A surface rich in lysine and arginine, with aromatic rings and stretches of backbone exposed among the charges, poses a mixed chemical problem. A binder has to cover the rings with nonpolar groups and satisfy the polar atoms it buries, all while sitting close to positive charge. The target here is a BrnT family toxin from Candidatus Roizmanbacteria, and the binder is a nanobody.

Target sequence: MKRLIWDDINREHIKKHGVRVKEVNEAYLNKKLVSLSYLRRIKILGTTNKGRLLAIIISQNYCVVTARDMSRKERTKYYEKFKTD

Starting nanobody: QVQLQESGGGLVQAGGSLRLSCAASGRTDSIIIMGWFRKAPGKEREFVAAINRYDGRPYYADSVKGRFAFSRDNAKNTVYLQMNSLKPEDTAVYYCVALGGGSGVVSGGSGSIYWGQGTQVTVSS

Computed backbone of the complex, before any changes:
Amino acid sequence: MKRLIWDDINREHIKKHGVRVKEVNEAYLNKKLVSLSYLRRIKILGTTNKGRLLAIIISQNYCVVTARDMSRKERTKYYEKFKTD
Amino acid sequence: QVQLQESGGGLVQAGGSLRLSCAASGRTDSIIIMGWFRKAPGKEREFVAAINRYDGRPYYADSVKGRFAFSRDNAKNTVYLQMNSLKPEDTAVYYCVALGGGSGVVSGGSGSIYWGQGTQVTVSS
Repeated sequence: MKRLIWDDINREHIKKHGVRVKEVNEAYLNKKLVSLSYLRRIKILGTTNKGRLLAIIISQNYCVVTARDMSRKERTKYYEKFKTD
Repeated sequence: QVQLQESGGGLVQAGGSLRLSCAASGRTDSIIIMGWFRKAPGKEREFVAAINRYDGRPYYADSVKGRFAFSRDNAKNTVYLQMNSLKPEDTAVYYCVALGGGSGVVSGGSGSIYWGQGTQVTVSS
């Protein structure tokens, strides 16, 4: 599995959502849904080891664009994926 | 490993209530999400409700919001689904589900998802 790319810009960006780098890396490793998003970015829905539900947006070269708590629609999609496990 | 056992299903008239229980056993300290799905004849299994360990707030499917109440008893490793104002369309086999996780547990894509055996709920008109 490719590692996420971090720099000072994206580390500071996710702080505004109250999300830590460790949490993003955990949710990436625990991801359940990957989809193509706007501007050819990739959306990842996953959970941290403590059960926080995150949406992670990355570029196609695995650079983190943003990470935040899932929206209501994203939570619905996430839970619906349990049935395919 | 985690084992889940549902109980509390049965036959009830429309407008009535039932309370489902799901007791978890085994390595329950690894559970980060517990929830309920249901499968009606001729339909795919659908999400009903879930609670995550991080914030402890129940999340509901739109079809049951306001009628169903999810709760958890941590001392007994048990979750409950109080189903009120039941409708014939709520008729289904209800399955308890758990996602195992926590420190050092890694699951690509599918994860450690555990399912109960199901309990039948039948709502008559």

Numbering runs sequentially along each chain, not by an antibody convention. All structures and binding effects described here are predicted by computation; none is measured in a laboratory.

In the starting model, the nanobody's framework and its binding loops, CDR1 to CDR3, meet a target helix bearing R72, R75, T76, Y79, F82 and K83. CDR1 and CDR2 also reach the turn around target K50 and G51. Each variant is made from the best design so far and compared with it.

## Variant 1: positions 52 and 57

The changes, both in CDR2, are N to S at position 52 and R to I at position 57. Binder N52 only grazes target G51, L53 and Y79, and binder R57 has no lasting contact.

Predicted affinity rises, and both changes are carried forward. Binder S52 hydrogen-bonds to the backbone of target G51, while I57 stays clear of the target. The short serine may fit the turn better, and losing an arginine may ease repulsion from a basic surface, but their contributions cannot be separated.

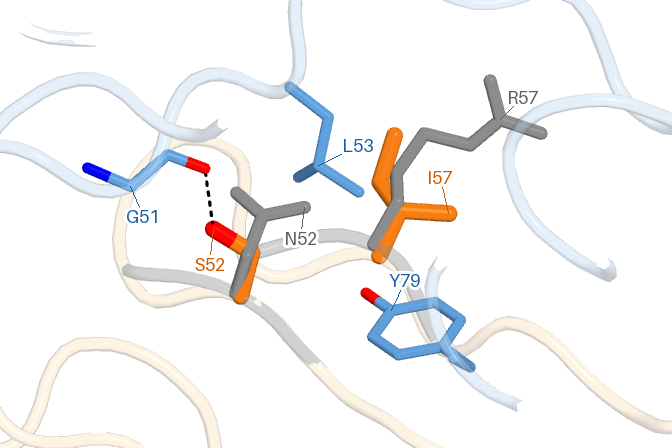
N to S at position 52 and R to I at position 57 with target G51, L53 and Y79; in close-ups, old side chains are gray, new ones orange and target residues blue. Dashes in these pictures mark polar contacts in a single prediction; the text goes by what most predictions agree on, which may be fewer bonds.

## Variant 2: position 101

In CDR3, the change is G to P at position 101, where the glycine makes no persistent target contact.

The modelled interface is about as good as before, and the change is not kept. The proline rests against target N49, and binder L99 now reaches target K32. Added contact need not bring a net gain.

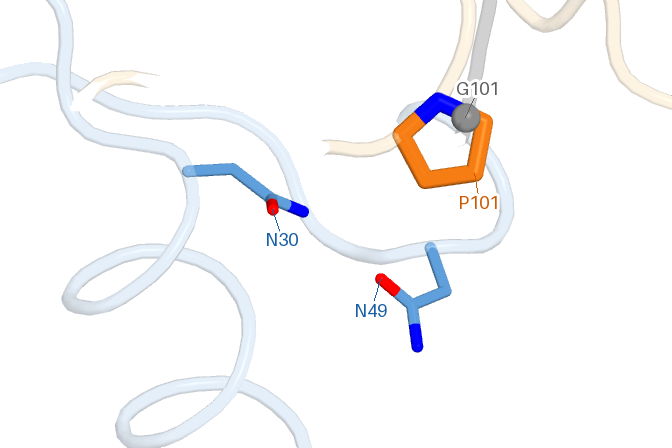
G to P at position 101, with target N30 and N49.

## Variant 3: positions 32 and 113

This variant combines I to N at position 32, in CDR1, with I to V at position 113, in CDR3. Binder I32 lies against target G51, and binder I113 against target K32, F82 and D85.

Predicted affinity falls sharply. The asparagine hydrogen-bonds to the backbone of target N49 and touches K50 and G51, while the shorter valine merely brushes target K32. Binder R45, Y54 and Y59 lose hydrogen bonds to the target backbone. Either change could be responsible, since each reduces nonpolar surface.

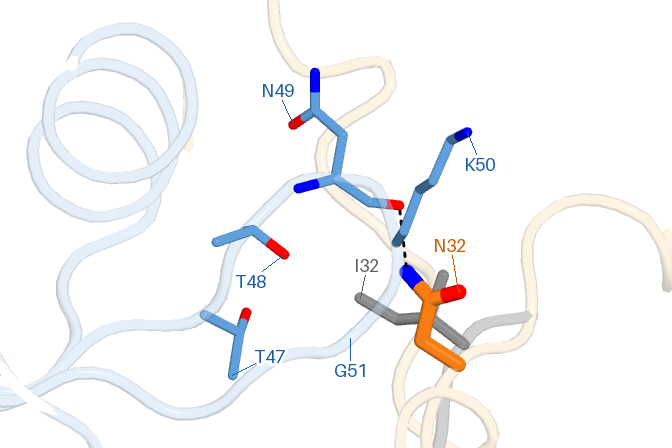
I to N at position 32, with target T47 through G51.

## Variant 4: positions 50 and 99

Here the changes are A to S at position 50, in CDR2, and L to K at position 99, in CDR3. Binder A50 contacts the ring of target Y79, and binder L99 that of target F82.

The modelled interface deteriorates badly, and no reliable binding arrangement emerges. Burying a hydroxyl or a charge against these rings probably costs hydration without supplying a polar partner, though neither change is tested alone.

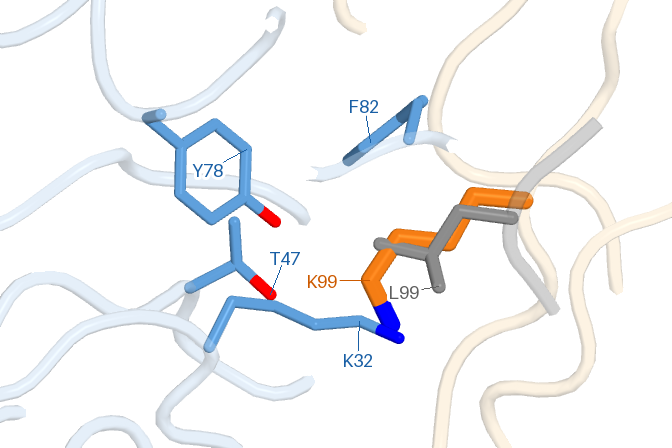
L to K at position 99, with target K32, T47, Y78 and F82.

## Variant 5: positions 59 and 113

The changes are Y to R at position 59, in CDR2, and I to Q at position 113. Binder Y59 lies across target R72, R75 and Y79, hydrogen-bonding to T76 and the R72 backbone. Binder I113 covers target K32, F82 and D85.

There is a large fall in predicted affinity. Binder R59 touches only target R75, bringing positive charges together. Binder Q113 still meets target F82 and hydrogen-bonds to the K83 backbone. Repulsion and the loss of the tyrosine's network are plausible causes, but the glutamine may contribute too.

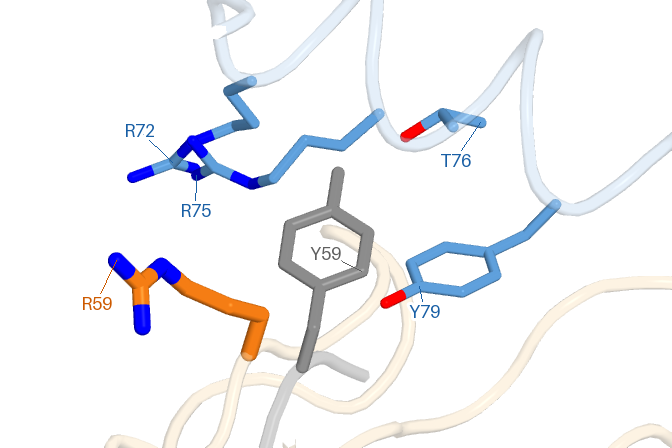
Y to R at position 59, with target R72, R75, T76 and Y79.

## Variant 6: positions 52 and 113

S to K at position 52 is paired with I to W at position 113. The serine bonds to the backbone of target G51, and the isoleucine sits against target K32, F82 and D85.

Predicted affinity falls steeply, and the nanobody cannot be placed with confidence. Both replacements are larger, so crowding is possible at either site, and the lysine also adds charge near target K50 and R52.

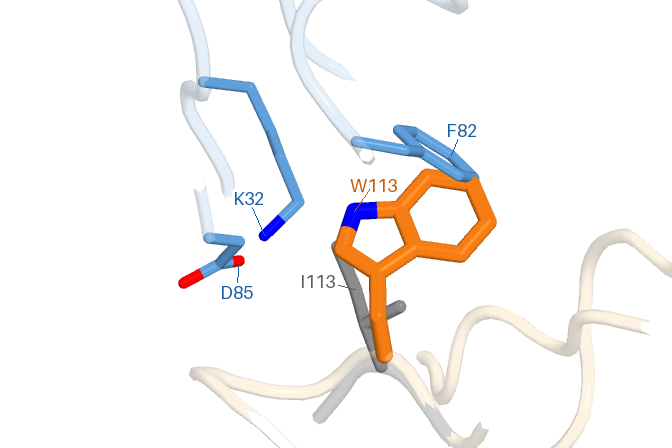
I to W at position 113, with the variant laid onto the earlier design's pose beside target K32, F82 and D85.

## Variant 7: position 111

In CDR3, G111 has only glancing contact with target K32. The change is G to A at position 111.

Predicted affinity holds about level, so glycine stays. The alanine skims target N30 and K32, which suggests room for a methyl group but little reward for it.

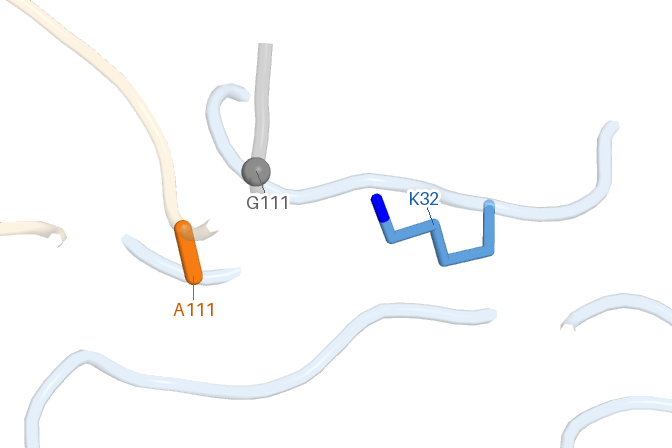
G to A at position 111, with target K32.

## Variant 8: positions 110 and 113

The changes, both in CDR3, are S to G at position 110 and I to T at position 113. Binder S110 grazes target K32, while I113 contacts target K32, F82 and D85.

The modelled interface deteriorates. The glycine has no lasting contact, and the threonine loses target F82 and only brushes K32 and D85. Binder Y54 also loses its backbone bond to target K50. Poorer cover of the F82 ring is a likely cause, although a more flexible loop could matter as well.

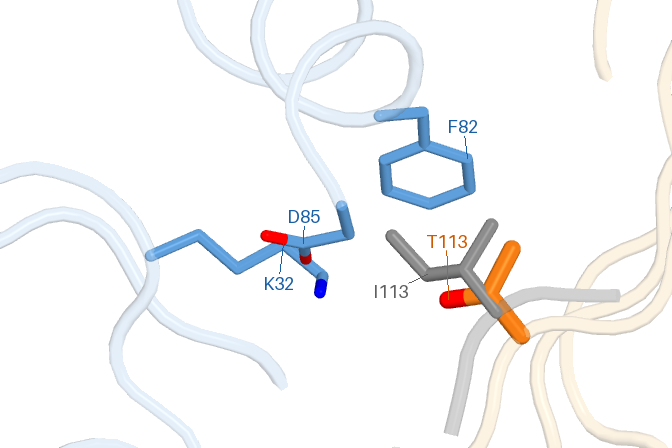
I to T at position 113, with target K32, F82 and D85.

## Variant 9: position 33

Binder I33, in CDR1, touches both target Y79 and F82. The change is I to L at position 33.

Predicted affinity falls. Leucine reaches the same rings, though binder W115 loses touch with target K83. The contacts explain little here. Since the side chains are isomers, the fit probably depends on shape, with isoleucine branching closer to the backbone.

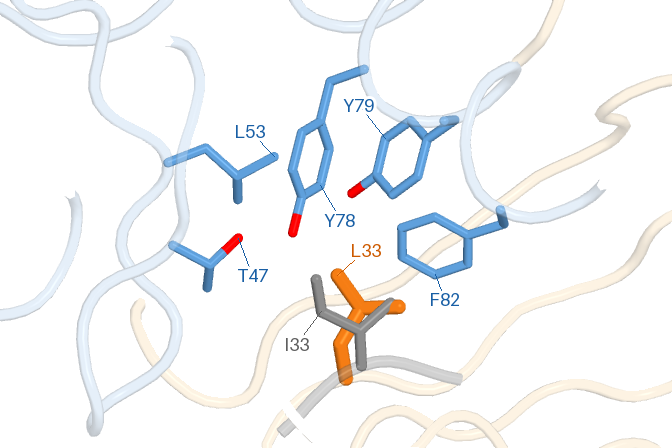
I to L at position 33, with target T47, L53, Y78, Y79 and F82.

## Variant 10: positions 53 and 54

In CDR2, R to L at position 53 accompanies Y to I at position 54. Binder R53 skims target K50. Binder Y54 lies along target K50, G51 and R52, with a backbone hydrogen bond to K50.

The modelled interface deteriorates greatly. The leucine makes no stable contact, and the isoleucine touches the same turn without the backbone bond. Binder Y59 also loses its hydrogen bonds to target R72 and T76. A flat ring may suit the turn better than a branched chain, but this pair does not isolate that effect.

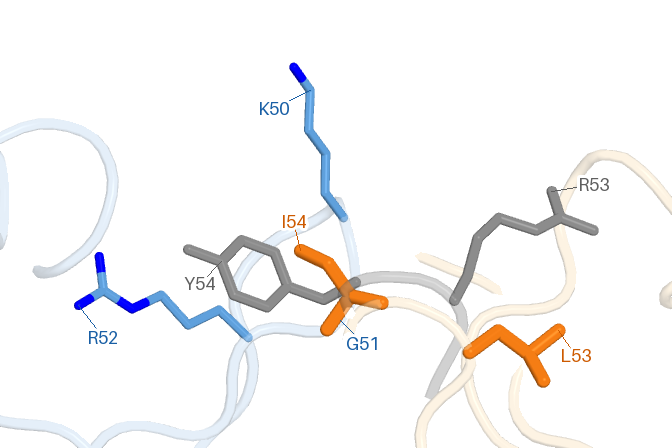
Y to I at position 54 and R to L at position 53, with target K50, G51 and R52.

## Variant 11: position 32

The change I to N at position 32 now comes alone, replacing the side chain that rests on target G51.

Predicted affinity drops a long way, so this change is enough to do harm without the valine of variant 3. Asparagine again bonds to the backbone of target N49, while binder R45 and Y54 lose their bonds to target K83 and K50. Glycine leaves the target backbone exposed, and a nonpolar cover seems to be worth more there than the new hydrogen bond.

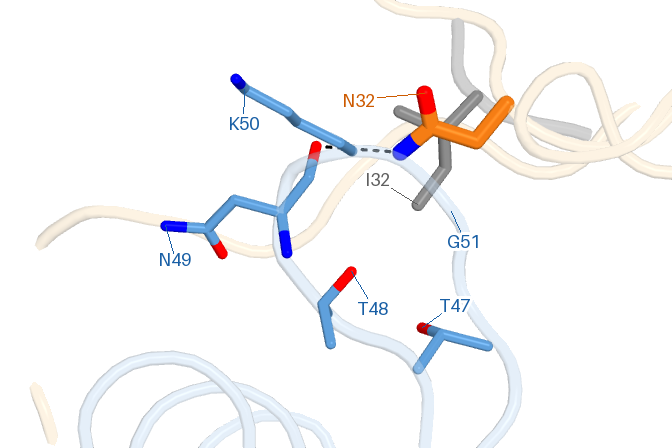
I to N at position 32, with target T47 through G51.

## Variant 12: positions 52 and 113

This variant has S to R at position 52 and I to V at position 113. The serine bonds to the backbone of target G51, and the isoleucine contacts target K32, F82 and D85.

Predicted affinity falls heavily, with no dependable model of the complex. As in variant 6, a long, positive side chain at binder position 52 coincides with an uncertain pose. That suggests a poor fit at the basic turn, although position 113 changes in both cases.

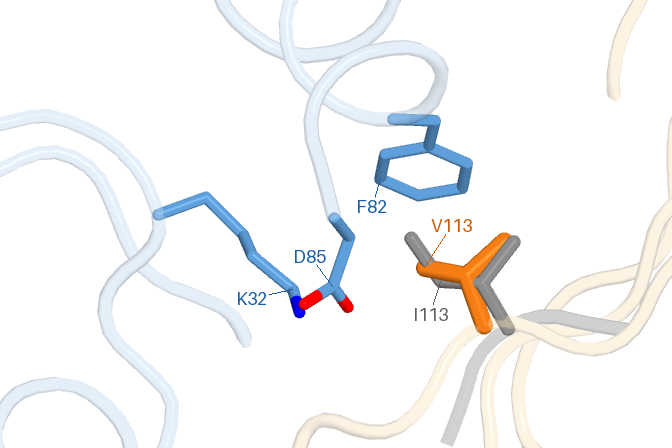
I to V at position 113, with target K32, F82 and D85.

## Variant 13: position 111

The change is G to P at position 111, where the glycine lightly touches target K32.

The modelled interface improves, and the proline joins S52 and I57 in the best design so far. It settles against target N30, and binder S110 gains a hydrogen bond to the backbone of target L29. Alanine made no real difference here, so the benefit probably comes from the proline ring, which adds surface and restricts a glycine-rich loop.

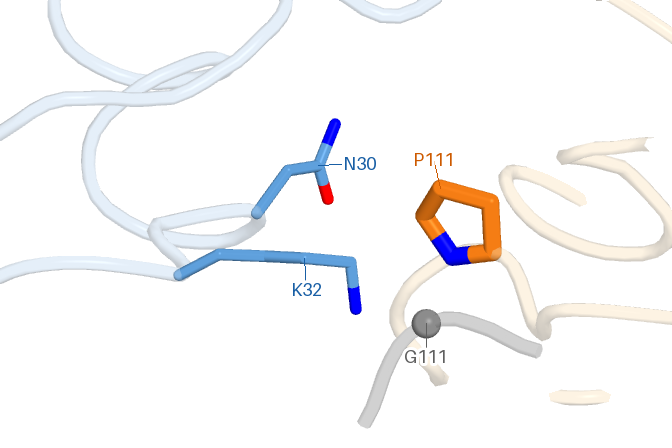
G to P at position 111, with target N30 and K32.

## Variant 14: position 102

Binder G102, in CDR3, has no sustained contact with the target. The change is G to A at position 102.

Predicted affinity falls, and glycine is retained. The alanine makes no contact either, but binder S110 loses its bond to target L29. The effect is probably indirect: the loop may need a backbone conformation that glycine adopts most easily.

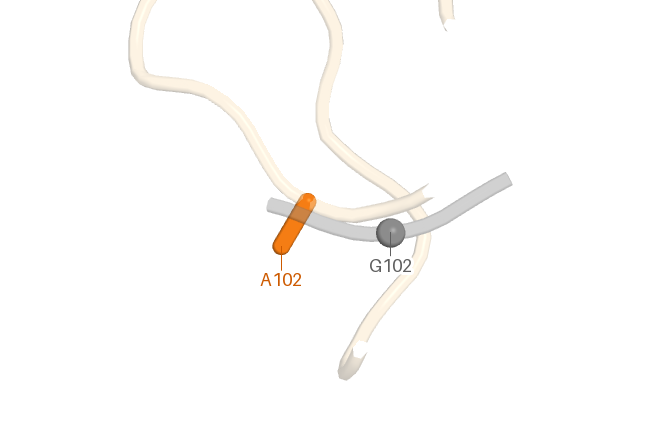
G to A at position 102, with no target residue close enough to be drawn.

## Variant 15: positions 32 and 101

I to N at position 32 is combined with G to P at position 101. The isoleucine covers target G51, and the glycine has no regular partner.

A large deterioration of the modelled interface follows. The asparagine bonds to the backbone of target N49, and the proline leans on that same residue. Binder R45, F47 and Y59 lose hydrogen bonds to the target helix. Given variant 11, the asparagine could account for the result by itself.

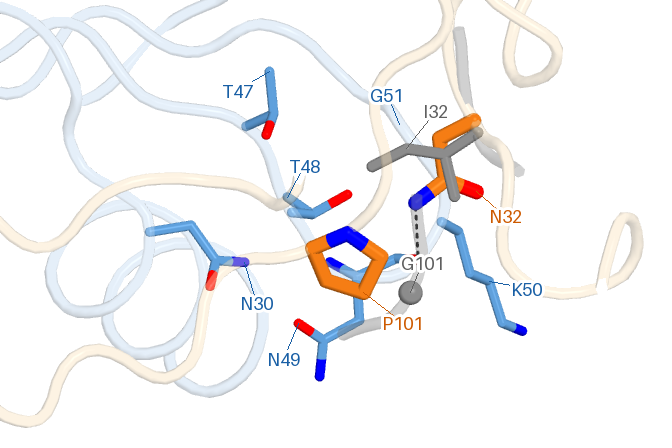
I to N at position 32 and G to P at position 101, with target N30 and T47 through G51.

## Variant 16: position 32

With P111 present in the binder, the single change is I to N at position 32, which again contacts target G51.

Once more, predicted affinity falls sharply. The bond to target N49 returns, and binder D55 forms a salt bridge with target R75, while binder R45, F47 and Y59 lose bonds to the helix backbone. The preference for isoleucine evidently survives the altered CDR3.

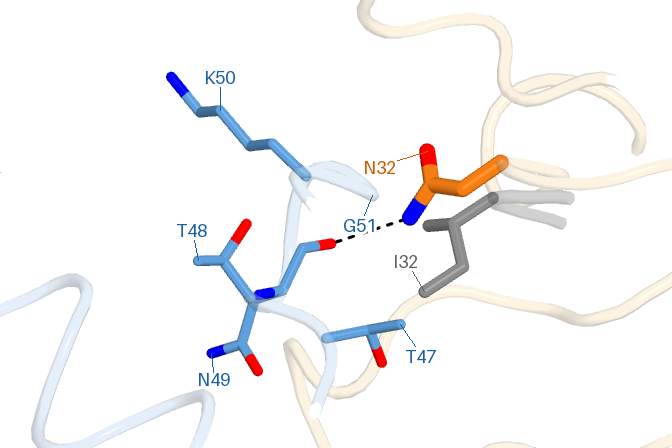
I to N at position 32, with target T47 through G51.

## Variant 17: position 101

G to P at position 101 is now made alone in the design carrying P111. The glycine has no persistent target contact.

This time the modelled interface deteriorates. The new proline meets target N49 and binder G102 bonds to target N30, but binder S110 and F47 lose their bonds to target L29 and E80. The L29 bond arrived with P111, so stiffening position 101 may disturb a loop arrangement that was absent in variant 2.

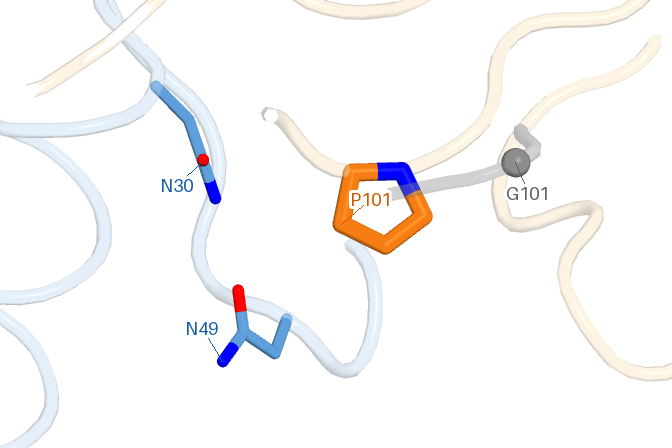
G to P at position 101, with the old binder laid onto the new pose beside target N30 and N49.

## Variant 18: position 53

The change is R to W at position 53, in CDR2, where the arginine just reaches target K50.

Predicted affinity is essentially unchanged, and arginine stays. The tryptophan finds no lasting partner, suggesting that this side chain matters little to the interface. Binder D55 pairs with target R75 and binder S110 bonds to target N30, while binder R45, F47 and Y59 lose bonds to the helix backbone. Those same losses occur in variant 16, so they cannot alone explain its fall.

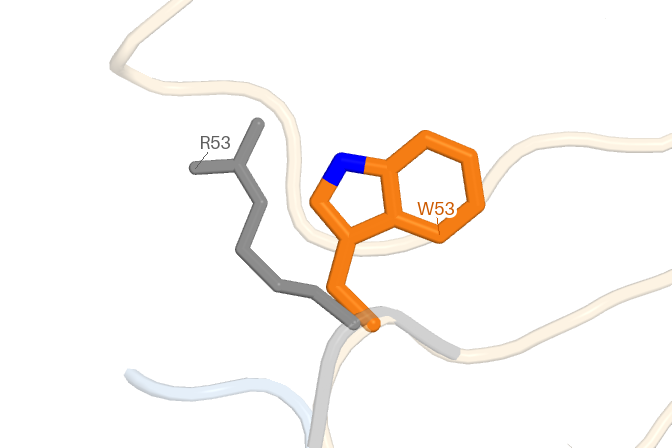
R to W at position 53, with no target residue close enough to be drawn.

## Variant 19: position 99

Binder L99, in CDR3, lies against target F82. The change is L to P at position 99.

Predicted affinity falls by a wide margin. Proline still touches target F82, but the nanobody shifts: binder I32 leaves target G51, and binder R45 and F47 lose their bonds to the helix. Proline is shorter than leucine and lacks a backbone NH, so it may both cover the ring less well and distort the base of the loop.

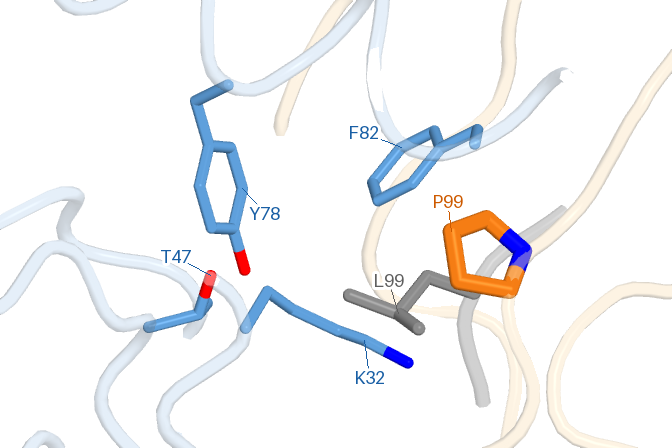
L to P at position 99, with target K32, T47, Y78 and F82.

## What the predictions favor

The best design overall is variant 13, carrying N to S at position 52, R to I at position 57 and G to P at position 111. Its complex is modelled with confidence, and its predicted affinity is far above that of the starting nanobody.

Final nanobody: QVQLQESGGGLVQAGGSLRLSCAASGRTDSIIIMGWFRKAPGKEREFVAAISRYDGIPYYADSVKGRFAFSRDNAKNTVYLQMNSLKPEDTAVYYCVALGGGSGVVSGGSPSIYWGQGTQVTVSS

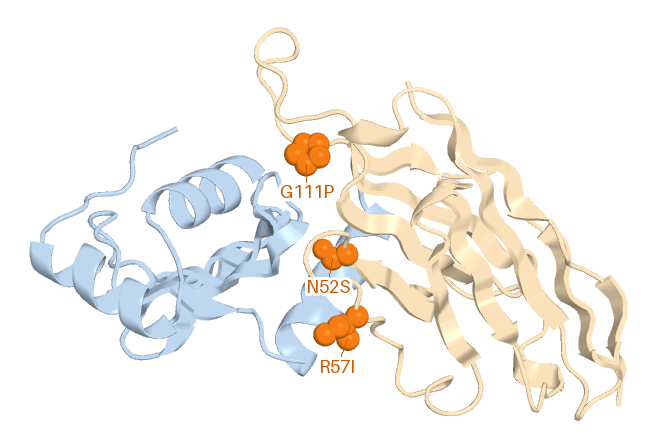
The whole final complex, with the target pale blue, the binder pale orange and side chains that differ from the start as orange spheres.

The predictions favor a fitted nonpolar cover for the target's rings. Binder I33, F47 and A50 meet target Y79, while binder F37, V97, L99, I113 and W115 surround target F82. Isoleucine is preferred to leucine at position 33, and leucine to proline at 99. Every variant replacing I113 fares worse, though always alongside another change.

At the target's K50 to R52 turn, the models favor nonpolar I32, a small hydrogen-bonding residue at 52 and probably aromatic Y54 on the binder. Along the helix, binder Y59 supplies a ring and a hydroxyl to target R72, R75 and T76, and binder E44 pairs with target K83. In CDR3, the preference is for proline at 111, against target N30, with glycine kept at 101 and 102.

The clearest changes to avoid are asparagine at binder position 32 and proline at 99. The paired changes also argue, less firmly, against polar groups on the aromatic patch and against long, positive side chains at binder positions 52 and 59, where the target already presents positive charge.